# Replacements at the Interface of a Minibinder and a C2 Domain

The target is a C2 domain-containing protein from Cyperoideae.

Target sequence: MASCATTAFSYDSNTLEVTIISAEDLRQGRHHVGRGAFVTVQSGQSVASTASGIDDTHGYPLWNERLHINAPPHGGWIQVDVAKRRHGDATNSVHIASVKIPMSDFAYGPIGYKHFLSYRLRDQEGRSNGIVNLCVRRLGGNGEAQFNGEKYTMGYPVAPVGVGYSAYHKY

Starting minibinder, 69 residues: MSELEELARRAGVERPLATRSSSAELIGVEAANDDVAIARLRMRDKRSGRSSERRRMIRLEDLRRRAAR

Everything reported here about structure and binding was computed by a model judging the interface; nothing was measured.

1. The variant carrying A32Q, V36I and M57E is likely to bind the target far less avidly than the working design, which at this point was the starting sequence. Ala32, on the binder's first strand, had given a backbone hydrogen bond to the target's Asn64. Val36, on the second strand, had packed against the target's Ile21 and Phe116, and Met57, on the third, against its Asn133. With all three replaced, the model could not place the binder with confidence, so no new contacts can be read. One plausible cause is the charge that Glu57 brought to a place held by a nonpolar side chain, though the three replacements were not separated. The starting sequence was kept.

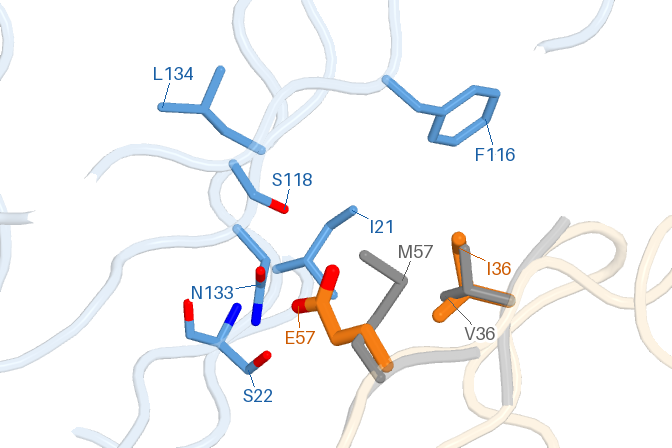
Close-up of M57E and V36I laid onto the earlier pose, with the old side chains gray, the new ones orange and target residues, including Ile21, Phe116 and Asn133, blue. Only one of the repeated predictions is pictured each time, with dashes for its possible hydrogen bonds; a bond that most other predictions lack is treated as absent in the text.

2. The D35N, R59Y and R65Q variant is thought to leave this binder much less able to bind the target. Asp35 sits in the loop between the binder's first two strands, where it had formed a salt bridge with the target's Lys114 and packed on Lys114 and Phe116. Arg59, on the third strand, had lain against Phe116, while Arg65, on the third helix, had only grazed Val158. No trustworthy placement emerged for the variant. Asparagine is close to aspartate in size but has no negative charge to offer Lys114, which may have mattered here. The working design was unchanged.

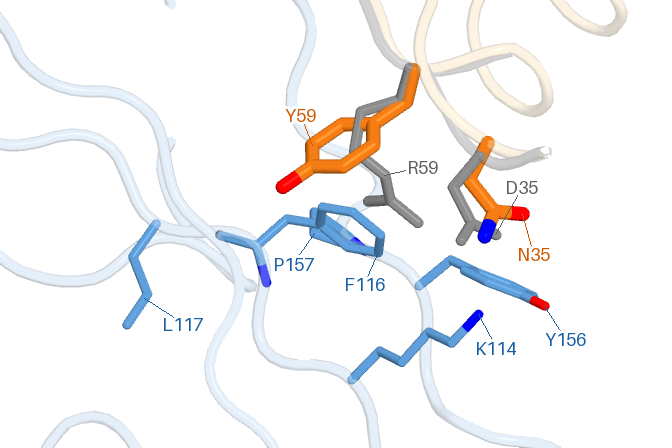
R59Y and D35N laid onto the earlier pose, near the target's Lys114, Phe116 and Tyr156.

3. In the D35Y, E53N and R65V variant, the bond with the target is predicted to be much weaker than in the working design. Tyr35 replaced the same loop aspartate with a large aromatic side chain that carries no charge. Glu53, on the third strand, had packed on the target's Thr57, and Arg65 had made only its slight contact with Val158. Again the model settled on no reliable arrangement. Loss of the charge facing Lys114 is a reasonable suspect, but the set does not isolate it. The starting sequence remained in place.

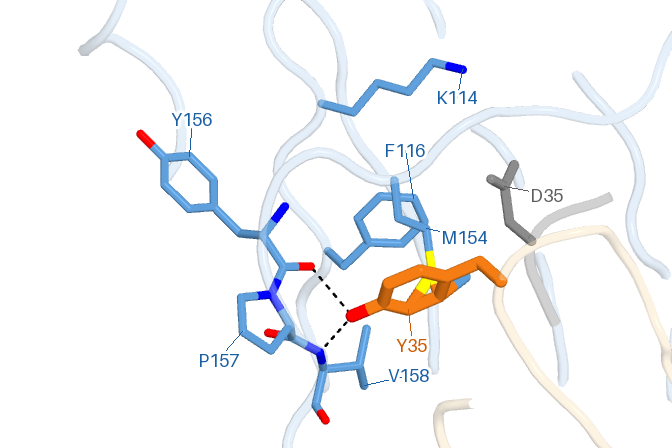
D35Y, with the target's Lys114, Phe116 and Met154 among the residues drawn.

4. Outcome of R54K, I58V and R59L: predicted to stabilize the complex with the target, by a plain margin. All three positions lie on the binder's third strand. Lys54 kept the packing of Arg54 on the target's Tyr60, and Leu59 kept that of Arg59 on Phe116; position 58 had no steady contact before or after. The binder shifted slightly, gaining a hydrogen bond from the backbone of Met57 to the target's Glu24 but losing Glu53's packing on Thr57 and the bond from Arg55's side chain to the backbone of Tyr60. An uncharged, nonpolar leucine may suit Phe116 better than arginine did, although credit cannot be divided among the three. This variant became the working design.

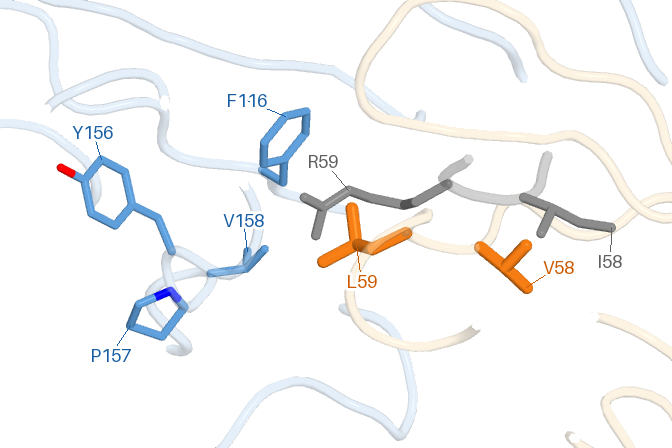
R59L and I58V, with the target's Phe116, Tyr156 and Val158 among the residues drawn.

5. Scored the N33G, D35I and K54E variant; the computed verdict was strongly detrimental. Asn33, on the first strand, had hydrogen-bonded to the target's Asn64 and packed on it. Glycine has no side chain with which to do either. Isoleucine at 35 could not form the salt bridge to Lys114, and Glu54 reversed the charge of the lysine that had packed on Tyr60. The binder no longer had a confident position on the target. Any of these losses could have contributed, and the working design from step 4 was retained.

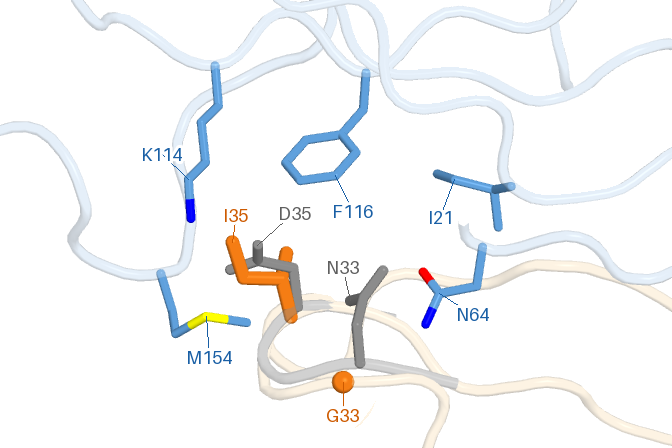
D35I and N33G laid onto the earlier pose, near the target's Asn64, Lys114 and Phe116.

6. The I38Q, R55N and L60M variant is likely to bind the target far less avidly than the working design. Ile38, on the second strand, had packed on the target's Leu62, and Arg55, on the third, on its Tyr60. Leu60, at the third helix, had no steady contact to lose. The model offered no dependable pose. Glutamine is a polar substitute for a side chain that had rested on a nonpolar leucine, and this mismatch may be part of the answer. None of the three was carried forward.

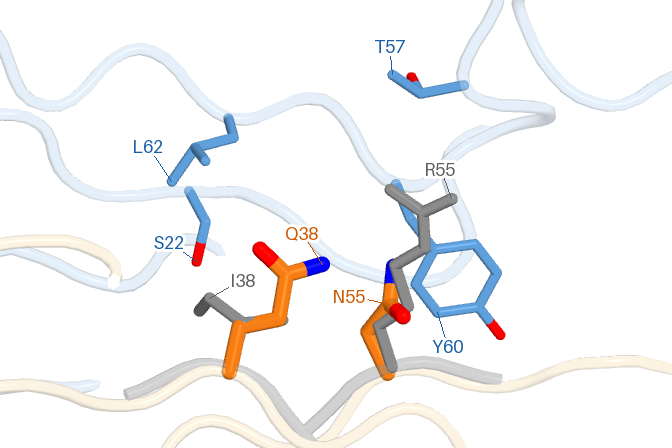
R55N and I38Q laid onto the earlier pose, near the target's Thr57, Tyr60 and Leu62.

7. The E53D, R55Q and L60Y variant is thought to leave this binder much less able to bind the target. This time the binder was still placed, so its contacts can be compared. Asp53 touched Tyr60 as lightly as Glu53 had. Gln55 stayed packed on Tyr60 and even added a hydrogen bond to the target's Thr57, while Tyr60 of the binder, like the leucine before it, made no steady contact. The binder shifted, however, and lost two contacts elsewhere: Ile38 on Leu62 and Lys54 on the target's Tyr60. Those losses may outweigh the new hydrogen bond. The working design stood.

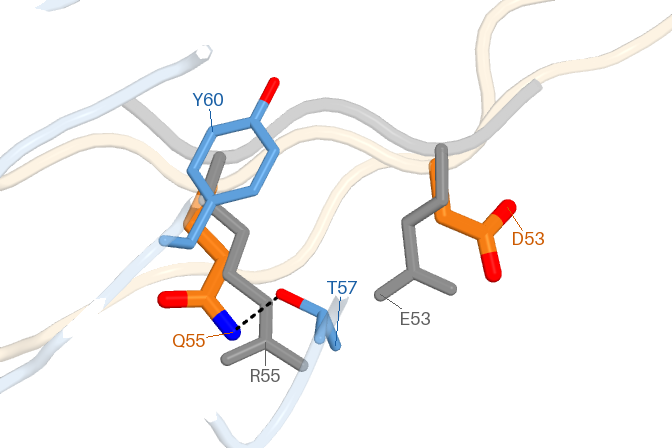
R55Q and E53D, beside the target's Thr57 and Tyr60.

8. In the D35S, R55K and L59F variant, the bond with the target is predicted to be much weaker than in the working design. Serine is small and uncharged, so the salt bridge from Asp35 to Lys114 had no replacement. Lys55 preserved the positive charge of the arginine that had packed on Tyr60, and Phe59 put an aromatic ring where Leu59 had packed on Phe116. The model found no confident pose for the trio. The missing charge at 35 is the simplest explanation, but not a proven one. The working design was left alone.

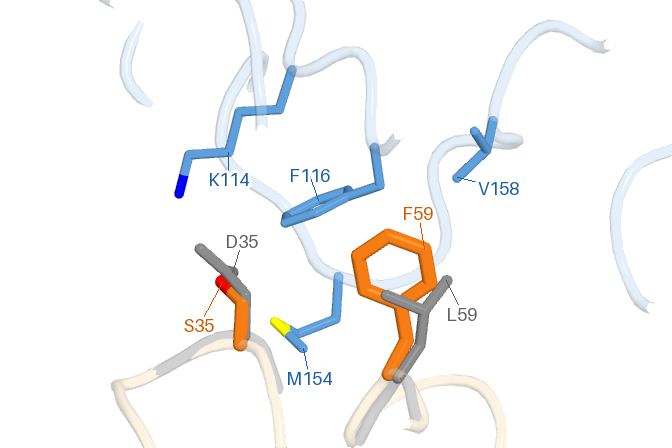
D35S and L59F laid onto the earlier pose, near the target's Lys114, Phe116 and Met154.

9. Outcome of R56T, L59F and E61D: predicted to destabilize the complex with the target severely. In the working design, Arg56 on the third strand formed a salt bridge with the target's Glu24. Threonine is uncharged and cannot make one. Phe59 again replaced the leucine resting on Phe116, and Glu61, on the third helix, had no steady contact. No firm placement was recovered. Losing the pairing with Glu24 may have been costly, though the larger side chain at 59 could also have played a part. The sequence from step 4 continued.

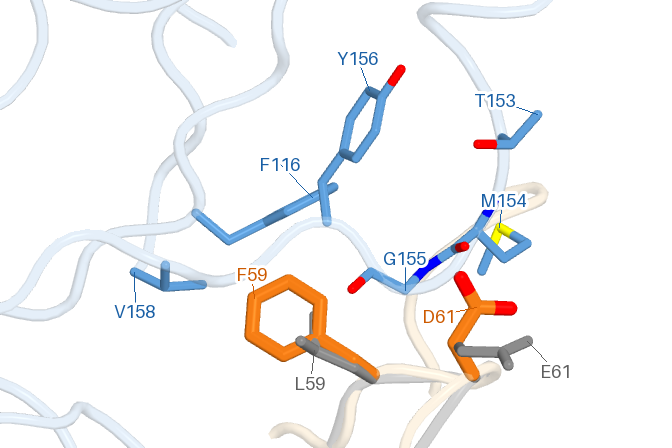
L59F and E61D laid onto the earlier pose, near the target's Phe116, Met154 and Tyr156.

10. Scored the D35S, R55I and R66A variant; the computed verdict was strongly detrimental. Ser35 once more removed the partner of Lys114, and Ile55 replaced the long, charged arginine that had packed on Tyr60. Arg66, on the third helix, had made no steady contact with the target. The model could not settle the binder on the surface. Two contacting positions had lost their charge together, which fits the result without showing which mattered more. The working design did not change.

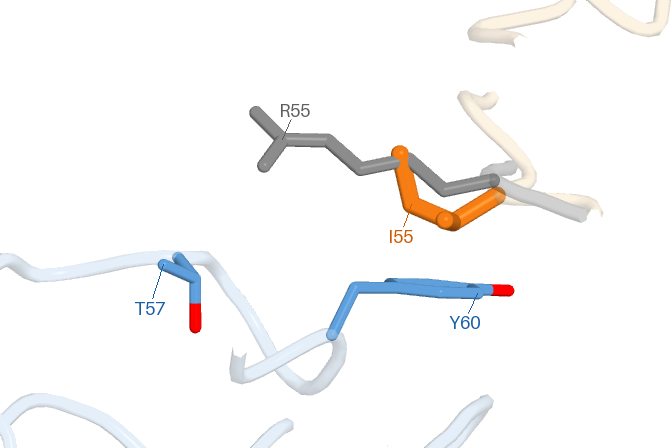
R55I laid onto the earlier pose, beside the target's Thr57 and Tyr60.

11. The V36I, K54R and L59D variant is likely to bind the target far less avidly than the working design. Ile36 was a slightly larger nonpolar side chain in place of the valine packed on Ile21 and Phe116. Arg54 restored the residue of the starting sequence, which had also packed on Tyr60. Asp59 was the sharpest chemical change, setting a negative charge where leucine had met the ring of Phe116. No confident pose resulted, and that charge is the likeliest reason. The working design was kept.

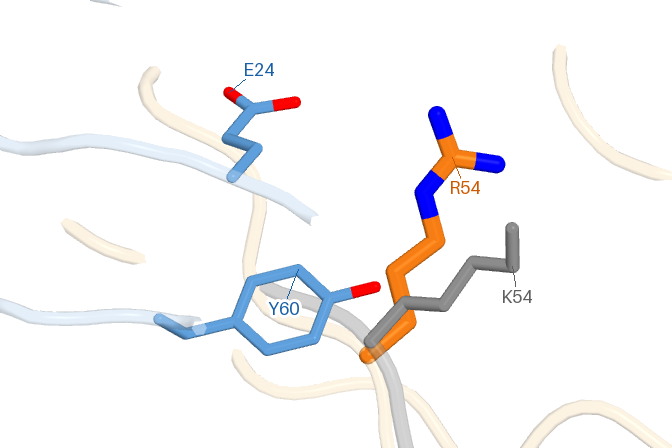
K54R laid onto the earlier pose, beside the target's Glu24 and Tyr60.

12. The A32R, D34V and D35F variant is thought to leave this binder much less able to bind the target. Arg32 was a long, charged side chain at the position whose backbone bonded to Asn64. Asp34, in the loop, had no steady contact, but its neighbor Asp35 held the salt bridge with Lys114. Phenylalanine at 35 could not keep that bridge, whatever packing it might have offered Phe116. The binder's placement became unreliable, perhaps largely for want of that charge. Nothing was carried forward.

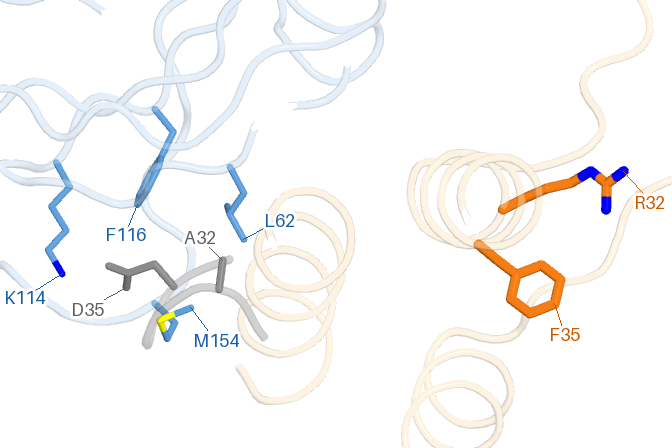
D35F and A32R laid onto the earlier pose, near the target's Leu62, Lys114 and Phe116.

13. In the N33D, R55Y and E61R variant, the bond with the target is predicted to be much weaker than in the working design. Asp33 was nearly the same size as the asparagine that had bonded to Asn64, but it added a negative charge. Tyr55 exchanged a charged side chain for an aromatic one opposite the target's Tyr60. Arg61 reversed the charge at a helix position without steady contact. The model gave no reliable pose, and the contacts do not say which change was responsible. The working design remained.

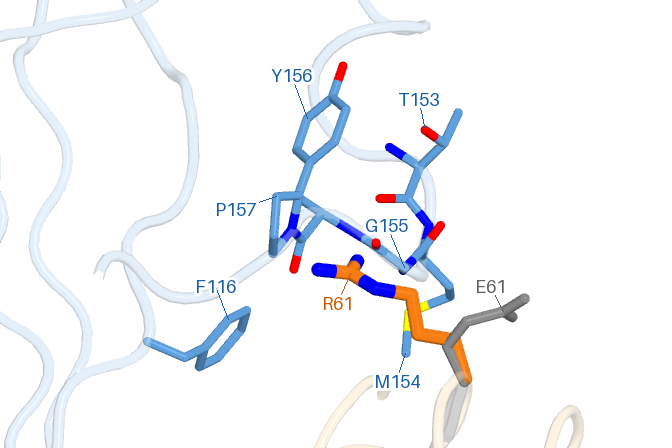
E61R laid onto the earlier pose, near the target's Phe116, Met154 and Tyr156.

14. Outcome of A32Q, M57S and R64N: predicted to destabilize the complex with the target, plainly but less drastically than in the preceding step. The binder took up a different pose. The side chain of Gln32 hydrogen-bonded to the backbone of the target's Phe116 and Ser118 and packed on Leu117 and Ser118, replacing the backbone bond to Asn64. Ser57 kept the backbone bond to Glu24, added side-chain bonds to Glu24 and Asn133, and packed on Ile131, but Met57's packing on Ile21 and Asn133 was gone. Position 64 made no steady contact either way. The new polar bonds perhaps did not repay the lost nonpolar packing. The working design held.

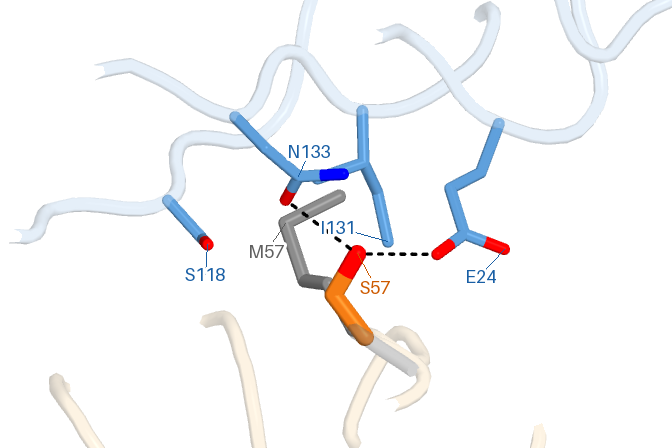
M57S, with the earlier binder laid onto the new pose, near the target's Glu24, Ile131 and Asn133.

15. Scored the A32V, A37G and D62E variant; the computed verdict was beneficial, by a plain margin. Val32 kept the backbone hydrogen bond to Asn64 and added packing on Leu62 and Asn64. Gly37, on the second strand, and Glu62, on the third helix, made no steady contact, nor had the residues they replaced. The binder shifted a little: Asp35 lost its packing on Lys114 but kept the salt bridge, and Ile38 lost its packing on Leu62. Valine's larger nonpolar side chain may explain the gain, since it reaches Leu62, but the other two replacements cannot be ruled out. This variant became the working design.

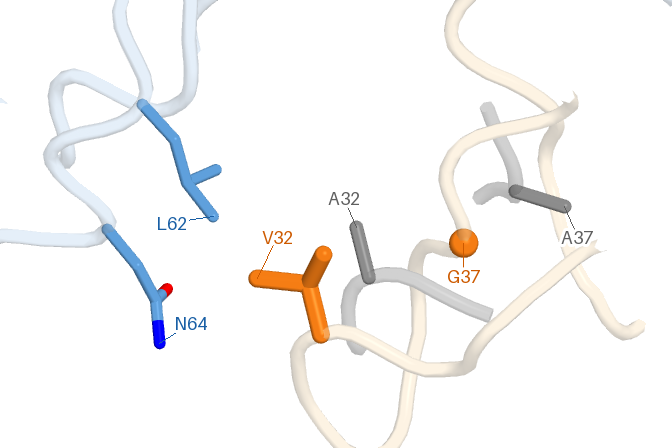
A32V and A37G, beside the target's Leu62 and Asn64.

16. The N33K, E53Q and K54H variant is likely to bind the target far less avidly than the working design. Lys33 replaced the asparagine that hydrogen-bonded to Asn64 with a longer, charged side chain. Gln53 removed the charge of a glutamate that only brushed Tyr60, and His54 replaced the lysine packed on that same tyrosine. The model reached no confident placement. The change at 33 may have cost the bond to Asn64, but the lysine at 54 was lost at the same time. The sequence from step 15 was retained.

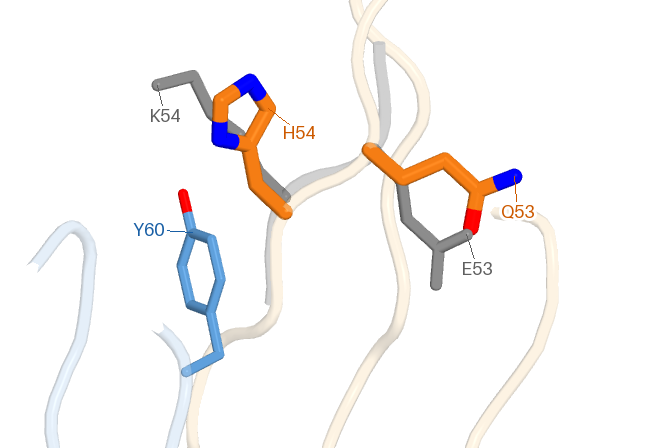
K54H and E53Q laid onto the earlier pose, beside the target's Tyr60.

17. The D35S, E53R and E62D variant is thought to leave this binder much less able to bind the target. Here the binder was placed, with a shift, and the loss could be seen directly: Ser35 still packed on Phe116, but the salt bridge with Lys114 had disappeared. Arg53 touched Thr57 and Tyr60 only lightly, and Asp62, a return to the starting residue, made no steady contact. The missing salt bridge is the clearest inferred cause, although Arg53 also reversed a charge. The working design stayed as it was.

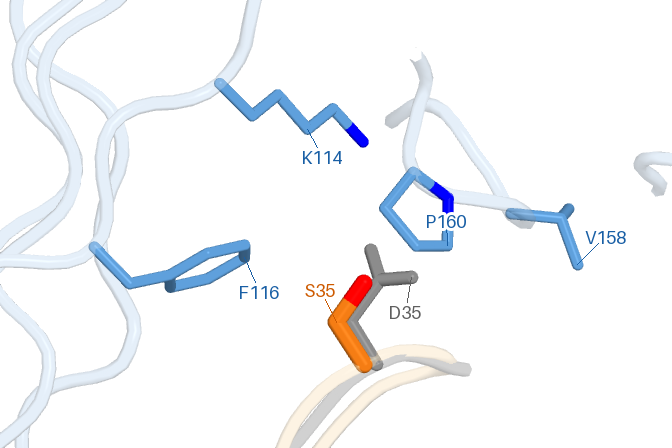
D35S, with the earlier binder laid onto the new pose, near the target's Lys114, Phe116 and Val158.

The best design overall was therefore the one from step 15, carrying A32V, A37G, R54K, I58V, R59L and D62E. It is predicted to bind far better than the starting sequence, with a confident computed interface.

Final design: MSELEELARRAGVERPLATRSSSAELIGVEAVNDDVGIARLRMRDKRSGRSSEKRRMVLLEELRRRAAR

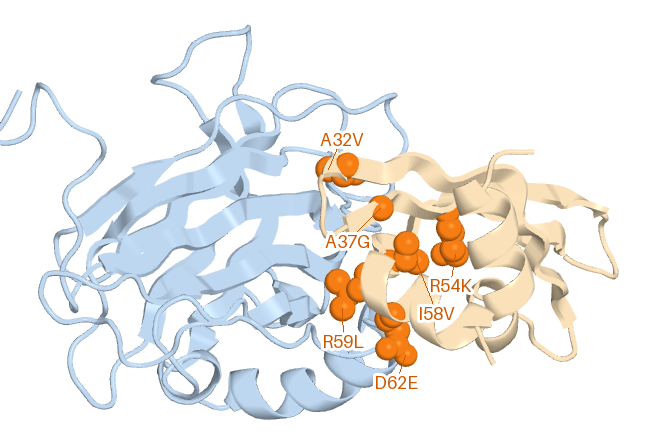
The whole final complex, with the target pale blue, the binder pale orange and the side chains that differ from the start shown as orange spheres.

What this target wants, as far as the predictions show, is a binder whose loop and strands meet it with matched chemistry. They favor aspartate at 35, facing the target's Lys114: asparagine, tyrosine, isoleucine, phenylalanine and serine all appeared in much weaker variants, always with other changes. They also favor asparagine at 33 for the bond to Asn64, where glycine, aspartate and lysine fared badly in company.

Nonpolar side chains appear to suit three places: valine at 32, beside Leu62 and Asn64; valine at 36, against Ile21 and Phe116; and methionine at 57, near Ile21 and Asn133. Leucine at 59 fits Phe116 in the best design, whereas tyrosine, phenylalanine and aspartate there came with large predicted losses. Being nonpolar may not suffice at 59, since phenylalanine is nonpolar too.

Positive side chains are favored at 54 and 55, over Tyr60, and at 56, opposite Glu24. Lysine at 54 belongs to the best design, but its advantage over arginine was never isolated. At 55, even lysine failed alongside other changes, so arginine is the safer choice.

The predictions therefore advise against removing the charge at 35, placing a charge at 57 or 59, or trading nonpolar packing for extra polar bonds. Most of these replacements were tried in threes, so each lesson is a well-supported suspicion rather than a demonstrated rule.